Tuning a minibinder against a clostridial carbonic anhydrase

A leucine on a strand, greasy amid mostly polar and charged neighbours, is the most distinctive residue of this site on carbonic anhydrase from Clostridia. A 65-residue minibinder lays two helices across it and reaches the target helices on either side.

The target sequence: MSRCHACVLTCMDYRIQYPVSRWLENKGLKENYDYIALPGASRNFLSEGKVAMIETSIRLHQIKEVYLIHHEDCGAYGLGNLPVEEQLKRQEEDMRQAAQVIKARYPHLVIHLVFVHLDGSILEV

The starting binder: SRRERIRRLDNRVTERFQRPIMRRIRRLWNSDDPGERERGLRLYRIMYRIHRLVNRLFDRLYDAA

A model of the two together, with the target as the first chain:
């Protein structure tokens, strides 16, 4: 049975694709993660349907970790005119809530919350 | 290997510095006291400037490995 270490749920925004992929490779995850890119990333757990988006990854690939990746100037949030710290504050609320939803069903998963600045720097929160 | 050593250091910086600083920033941001909320925002701006430099350093280390 196929296995990979992680599931990455990130935003579809083209500006972060390369920084995110490079960061994941540097973390040792090259060719070892499922990749899900949606507008608003983990915000989708809050409004539409819970953990369904990652359950295929859990069932088929026996993942151990989940990366929820958000970013500066995310169009789904519409906060791009605010200082970046205010954008992160709002998005972290959603990431923390999404993490709680995941942990309620899959308490064994290690969950990482990640914020990407437009200059390419990447912060774990 | 060299990449593995860099990765271990990168992870240690995250665990020892990034996460604790972000926890303190979050506590301040969520305070009922407006002065503490403003302090949290200032702390984030300082942390971000330092973090950018650290990220660029690790990028160079990984590239050289």
């Amino acid at each position: 049975m196929s296995r990979c270490h992680a599931c990455v749920l990130t935003c579809m925004d083209y500006r972060i694709q390369y920084p995110v992929s490079r960061w994941l490779e540097n973390k040792g995850l090259k060719e070892n993660y499922d990749y899900i890119a949606l507008p608003g990333a983990s915000r989708n757990f809050l409004s539409e349907g819970k953990v369904a988006m990652i359950e295929t990854s859990i069932r088929l690939h026996q993942i151990k970790e989940v990366y929820l990746i958000h970013h500066e100037d995310c169009g789904a949030y519409g906060l791009g005119n605010l200082p970046v710290e205010e954008q992160l504050k709002r998005q972290e609320e959603d990431m923390r809530q999404a993490a709680q939803v995941i942990k309620a069903r899959y308490p064994h998963l290690v969950i990482h919350l990640v914020f990407v600045h437009l200059d390419g720097s990447i912060l774990e929160v | 290997s060299r990449r593995e050593r860099i990765r271990r250091l990168d992870n240690r910086v995250t665990e020892r510095f990034q996460r604790p600083i972000m926890r303190r920033i979050r506590r301040l941001w969520n305070s009922d006291d407006p002065g503490e909320r403003e302090r949290g925002l200032r702390l984030y701006r300082i942390m971000y400037r330092i973090h950018r430099l650290v990220n660029r350093l690790f990028d160079r280390l990984y590239d050289a490995a």

All structures and binding outcomes here are computational estimates, and none has been measured. Each step mutates the incumbent, the best design so far. Mutations are always in the binder, and residues of the enzyme, such as that leucine, target Leu123, are marked as the target's.

Problem: What happens with valine in place of Trp29, serine in place of Asn30, phenylalanine in place of Tyr48 and tryptophan in place of Tyr62?

Solution: The variant is predicted to bind far worse, and cannot be placed reliably on the target. In the incumbent, Trp29 rests against target Leu88 and Lys89, and Tyr48 hydrogen-bonds to target Asp119. Valine offers less surface and phenylalanine lacks the hydroxyl, but no single mutation can be blamed.

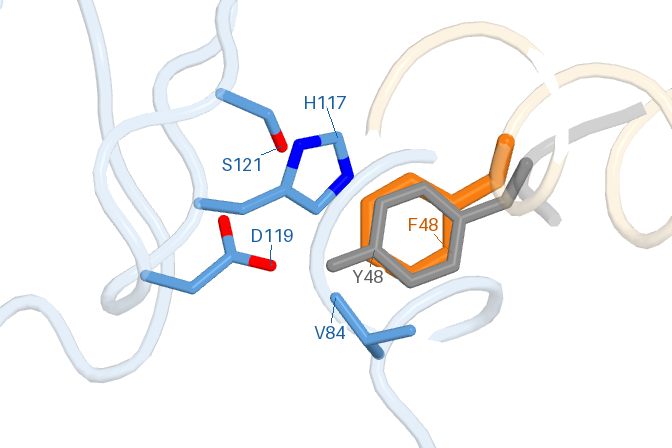
Phenylalanine (new, orange) in place of Tyr48 (old, gray), with target Val84, His117, Asp119 and Ser121 in blue. Here and below, any dashes link polar atoms that lie close in one sampled model; the text counts only contacts that most of the models share.

Problem: How about tyrosine in place of Arg3 and isoleucine in place of Tyr62, at opposite ends of the chain?

Solution: This pair is predicted to bind far worse. Both original residues meet target Asn26, Arg3 by a hydrogen bond and Tyr62 by packing. No dependable complex emerges to show which matters more.

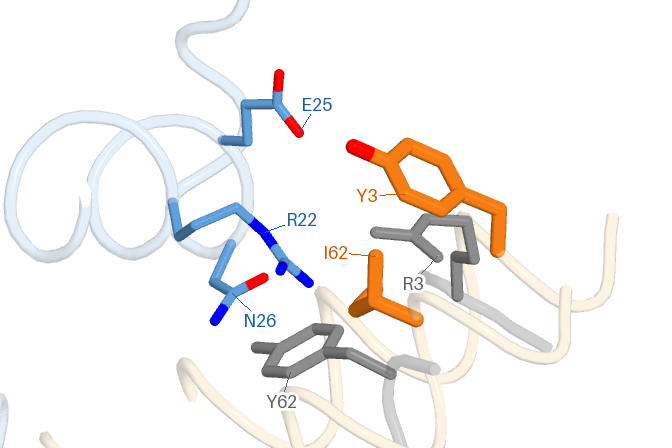
Tyrosine in place of Arg3 and isoleucine in place of Tyr62, near target Arg22, Glu25 and Asn26.

Problem: On the first helix, what do arginine in place of Thr14 and histidine in place of Arg19 do?

Solution: The design is predicted to bind worse. Arg14 gains a salt bridge to target Glu124 but brings positive charge near target Lys27, which loses its bridge to binder Asp10. His19 gives up arginine's bonds to target His112 and Glu124. The new ion pair apparently cannot cover these costs.

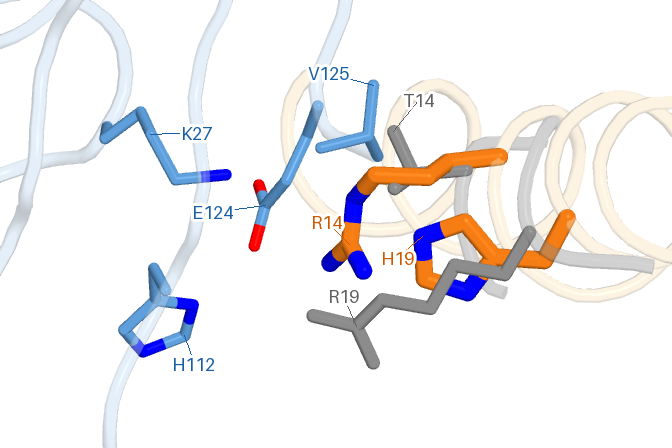
Arginine in place of Thr14 and histidine in place of Arg19, with target Lys27, His112 and Glu124.

Problem: What follows from leucine in place of Met22, arginine in place of Leu41, alanine in place of Asp59 and serine in place of Tyr62?

Solution: Predicted binding is worse. Met22 lies against target Leu123 and Val125, whereas leucine only grazes the surface. Ala59 cannot keep the salt bridge to target Arg22, and Ser62 hardly reaches target Asn26. Arg41 still touches target Glu85. Several small losses may be adding up.

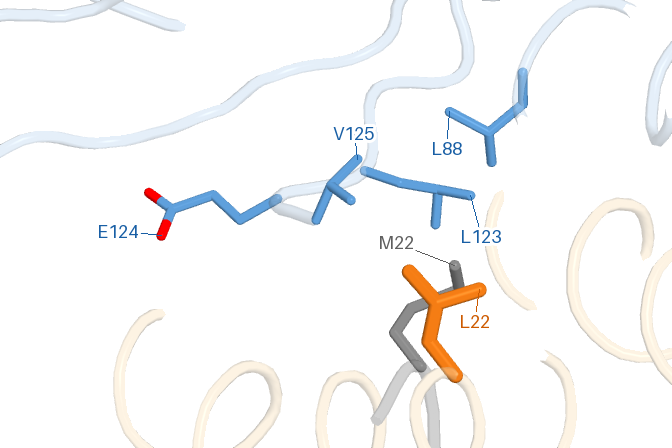
Leucine in place of Met22, beside target Leu88, Leu123, Glu124 and Val125.

Problem: What of leucine in place of Arg7, histidine in place of Tyr48, phenylalanine in place of His51 and leucine in place of Tyr62?

Solution: This combination is predicted to bind worse. Arg7 and His51 hydrogen-bond to the target backbone at Asn26 and Ile122 respectively, which their nonpolar replacements cannot do. That may outweigh the bond His48 adds to target Ser121.

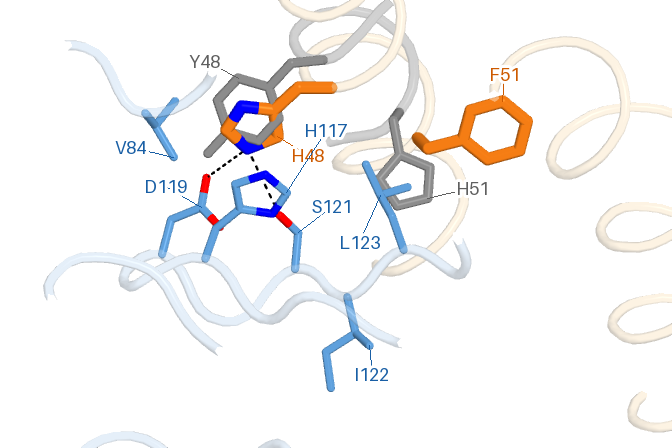
Histidine in place of Tyr48 and phenylalanine in place of His51, with target His117, Asp119, Ser121 and Leu123.

Problem: What does asparagine in place of Asp10 do alone?

Solution: It is predicted to bind worse, so the starting design remains the incumbent. Asp10, on the first helix, forms a salt bridge with target Lys27. Asparagine is similar in size but neutral, and finds no lasting partner, which suggests that the charge is what counts.

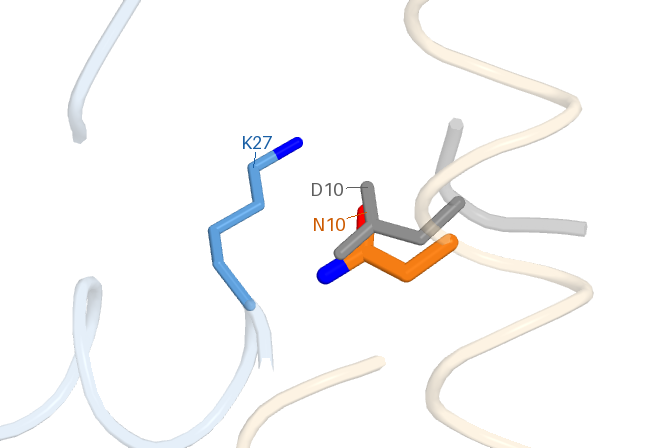
Asparagine in place of Asp10, beside target Lys27.

Problem: How does the design fare with arginine in place of Trp29 and phenylalanine in place of Tyr44?

Solution: It is predicted to bind better and becomes the incumbent. Arg29 trades tryptophan's packing for a salt bridge with target Glu86, a plausible fit for this glutamate-rich stretch. On the second helix, Phe44 loses the hydrogen bond to target His117 but touches target Val84 as well as Glu85 and Leu88. This step alone cannot divide the credit.

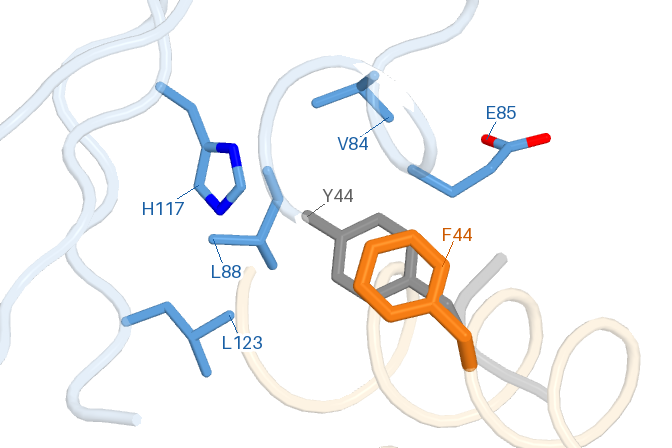
Phenylalanine in place of Tyr44, among target Val84, Glu85, Leu88 and His117.

Problem: What is the effect of glutamine in place of Met22?

Solution: The mutant is predicted to bind far worse, with no trustworthy bound arrangement. In the incumbent, Met22 reaches from the first helix to target Leu123. Glutamine is about as long, but its polar amide is probably a poor neighbour for that hydrophobic patch.

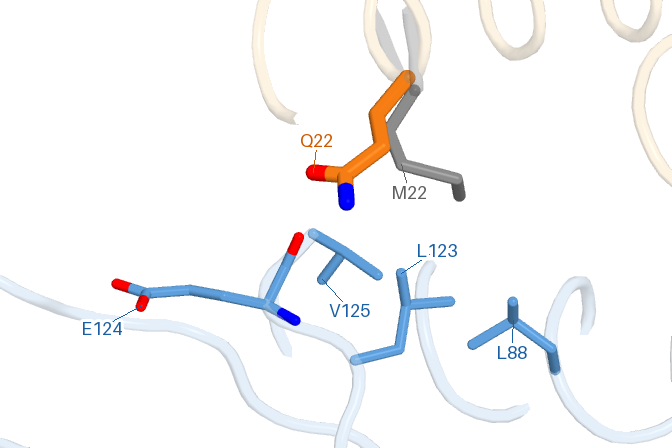
Glutamine in place of Met22, overlaid on the incumbent's pose near target Leu88, Leu123 and Val125.

Problem: And glutamine in place of Met22 together with isoleucine in place of Arg52?

Solution: Again, predicted binding is far worse and the placement uncertain. Isoleucine cannot reproduce the salt bridge from Arg52 to target Asp119. Since Gln22 is already so damaging alone, however, this says little about position 52.

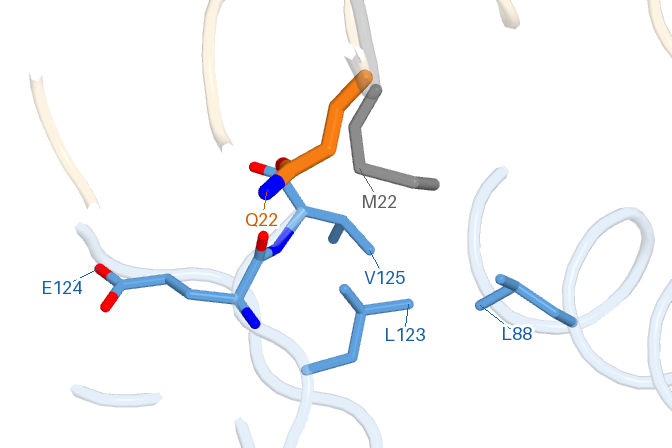
Glutamine in place of Met22, with this variant superimposed on the incumbent's pose by target Leu123 and Val125.

Problem: On the second helix, what comes of phenylalanine in place of His51 and arginine in place of Tyr62?

Solution: The result is predicted to bind far worse. His51 hydrogen-bonds to target His117 and touches target Leu123, while Tyr62 leans on target Asn26. Phenylalanine cannot make that bond, but without a credible complex the cause stays open.

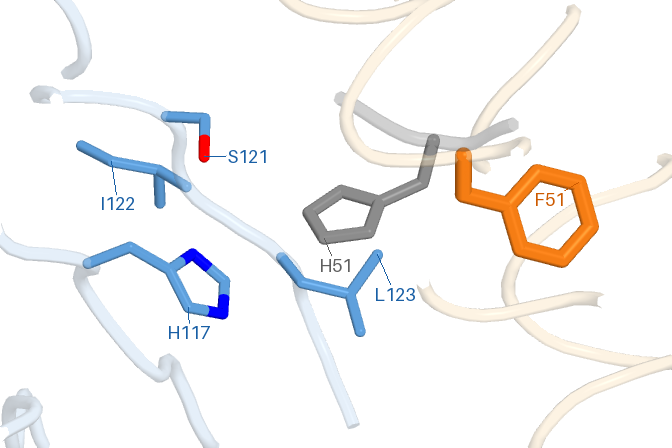
Phenylalanine in place of His51, with target His117, Ser121, Ile122 and Leu123.

Problem: What changes with aspartate in place of Arg3 and lysine in place of Arg52?

Solution: The variant is predicted to bind about as well, and the incumbent stays. Asp3 drops the hydrogen bond to target Asn26. Lys52 preserves the salt bridge to target Asp119 and adds a hydrogen bond to target Ser121. Either the lost bond matters little or the lysine compensates.

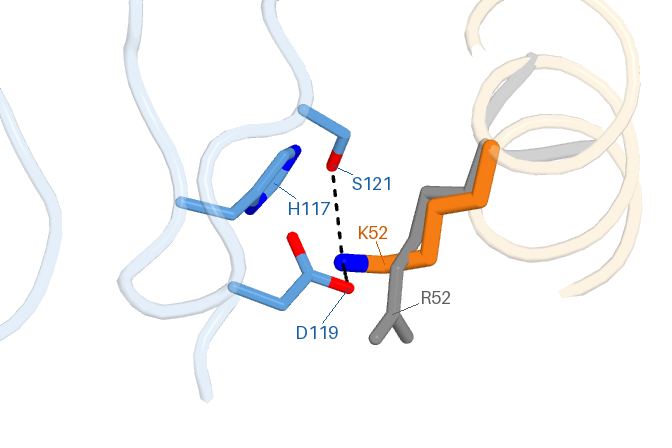
Lysine in place of Arg52, near target His117, Asp119 and Ser121.

Problem: What if tyrosine returns in place of Phe44?

Solution: Predicted binding is essentially unchanged, and Phe44 is kept. The hydrogen bond to target His117 reappears, although the binder sits differently. Either ring seems to serve, which points to Arg29 as the likelier source of the earlier gain.

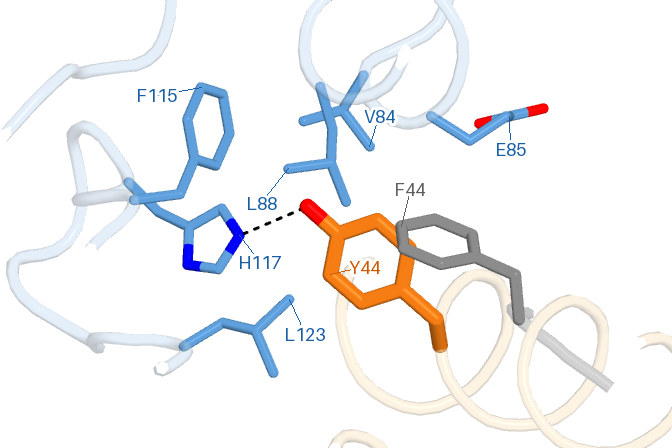
Tyrosine in place of Phe44, among target Val84, Leu88, His117 and Leu123.

Problem: How do histidine in place of Phe44, tyrosine in place of both His51 and Asp59, and serine in place of Tyr62 work together?

Solution: The design is predicted to bind far worse. The binder shifts, His44 loses the hold on target Val84, Glu85 and Leu88, and Tyr51 only brushes target Leu123. Tyr59 exchanges a salt bridge for packing against target Pro19 and Gly120, and Ser62 bonds to target Arg22. These contacts at the helix end seem a poor substitute for central packing.

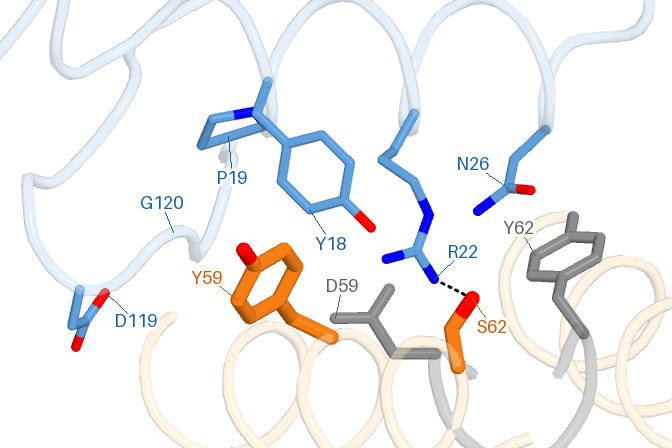
Tyrosine in place of Asp59 and serine in place of Tyr62, with target Pro19, Arg22, Asn26 and Gly120.

Problem: What about arginine in place of Gln18 and leucine in place of Tyr62?

Solution: This pair is predicted to bind far worse and yields no convincing complex. Gln18 touches target Leu123 and hydrogen-bonds to the backbone of target Glu124. A longer, charged arginine may not fit there, though removing the Tyr62 ring could also contribute.

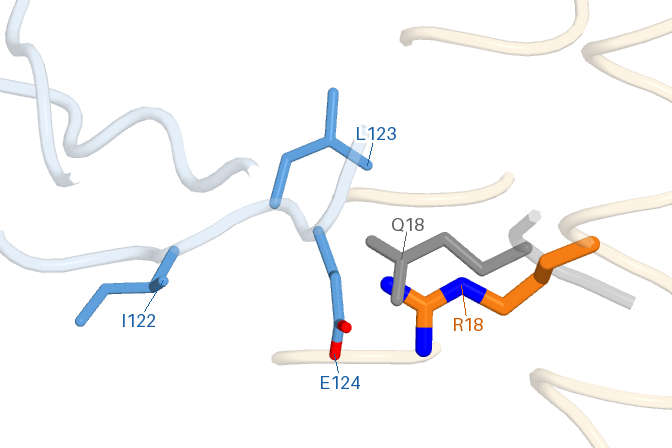
Arginine in place of Gln18, beside target Ile122, Leu123 and Glu124.

Problem: What happens with glutamine in place of Arg26?

Solution: Binding is predicted to be far worse, and the binder's position becomes uncertain. Arg26, on the first helix, bridges to target Glu92 while lying near the like-charged target Arg96. Glutamine removes both attraction and repulsion, and presumably offers little in return.

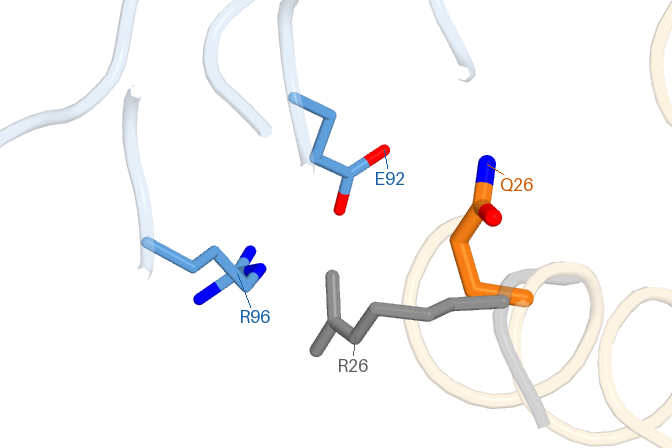
Glutamine in place of Arg26, overlaid on the incumbent's pose with target Glu92 and Arg96.

Problem: What happens with tyrosine in place of Arg26?

Solution: This mutant is predicted to bind better and takes over as incumbent. The salt bridge goes, but the ring settles against target Glu92, Glu93 and Arg96. Charged side chains have hydrocarbon stems, and a broad neutral ring can probably use that surface, as glutamine cannot, while escaping arginine's repulsion.

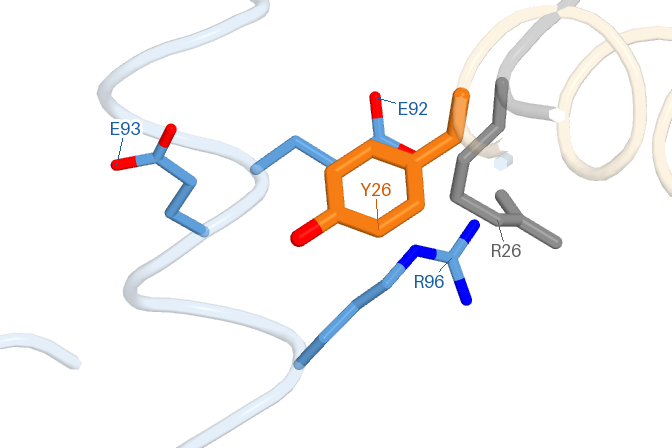
Tyrosine in place of Arg26, with target Glu92, Glu93 and Arg96.

Problem: What results from asparagine in place of Arg7, arginine in place of Tyr26, tyrosine in place of His51 and serine in place of Asn55?

Solution: The variant is predicted to bind far worse, with no clear docking position. Restoring Arg26 undoes the previous gain, but earlier designs dock with it, so the other mutations probably contribute. Both Arg7 and Asn55 hydrogen-bond to the target backbone, which shorter side chains may not reach.

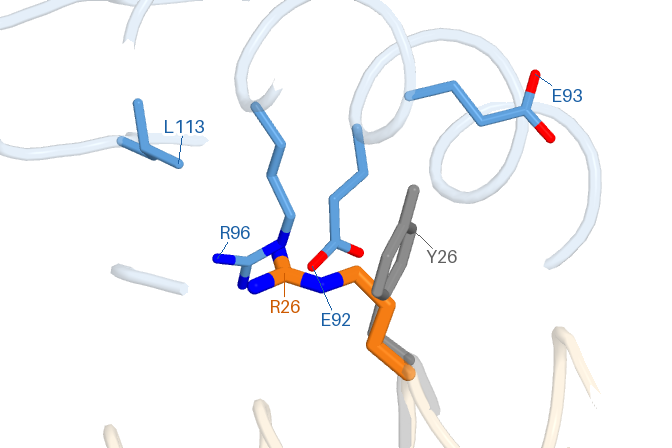
Arginine in place of Tyr26, superimposed on the incumbent's pose near target Glu92, Glu93 and Arg96.

Problem: Where do tyrosine in place of Arg7, glutamate in place of Gln18, lysine in place of Tyr26 and serine in place of Arg45 lead?

Solution: Predicted binding is far worse. Lys26 removes the ring and would return positive charge near target Arg96, while Ser45 cannot keep the salt bridge to target Glu85. The modelled complex is too uncertain to confirm either explanation.

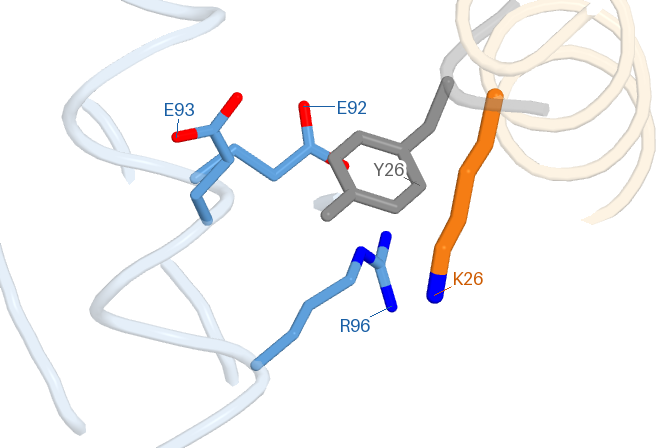
Lysine in place of Tyr26, laid onto the incumbent's pose with target Glu92, Glu93 and Arg96.

Problem: What comes of glutamine in place of Leu41, methionine in place of His51, alanine in place of Asn55 and asparagine in place of Asp59?

Solution: The design is predicted to bind better, and all four second-helix mutations are kept. Gln41 swaps packing against target Glu85 for a hydrogen bond to target Lys89. Met51 loses the bond to target His117 but stays against target Leu123, which may suit its flexible, nonpolar chain. Ala55 gives up a bond to the backbone of target Ile122, and Asn59 trades the bridge to target Arg22 for a bond to the backbone of target Gly120. These mixed changes do not clearly explain the gain.

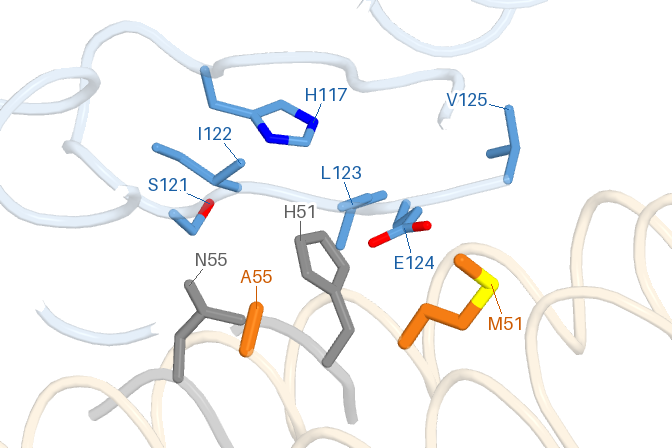
Methionine in place of His51 and alanine in place of Asn55, with target His117, Ser121, Ile122 and Leu123.

This incumbent is the best design overall. It carries Tyr26, Arg29, Gln41, Phe44, Met51, Ala55 and Asn59, has a confidently modelled interface, and is predicted to bind far better than the start.

Its sequence: SRRERIRRLDNRVTERFQRPIMRRIYRLRNSDDPGERERGQRLFRIMYRIMRLVARLFNRLYDAA

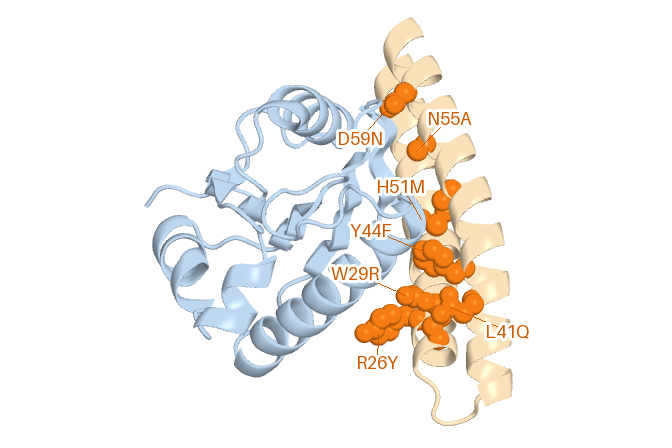
The final complex, with the target pale blue, the binder pale orange and side chains that differ from the start as orange spheres.

So what does this target want? At the centre, the predictions favor nonpolar side chains against target Leu88, Leu123 and Val125. These are methionine at binder position 22, phenylalanine or tyrosine at 44 and, less certainly, methionine at 51. Binder Tyr48 also packs broadly here. At position 26 they favor a tyrosine ring lying across target Glu92, Glu93 and Arg96.

Around that centre, they favor complementary charges. Binder Asp10 against target Lys27 is the clearest case. Arg29, which ends up paired with target Glu92, and arginine or lysine at 52, facing target Asp119, follow the same pattern.

The predictions argue against glutamine at 22 or 26 and against asparagine at 10. Every variant that replaces Arg7, Gln18 or Tyr62, or puts phenylalanine or tyrosine at 51, is also predicted to bind worse, though those mutations always come with others and so are weaker warnings.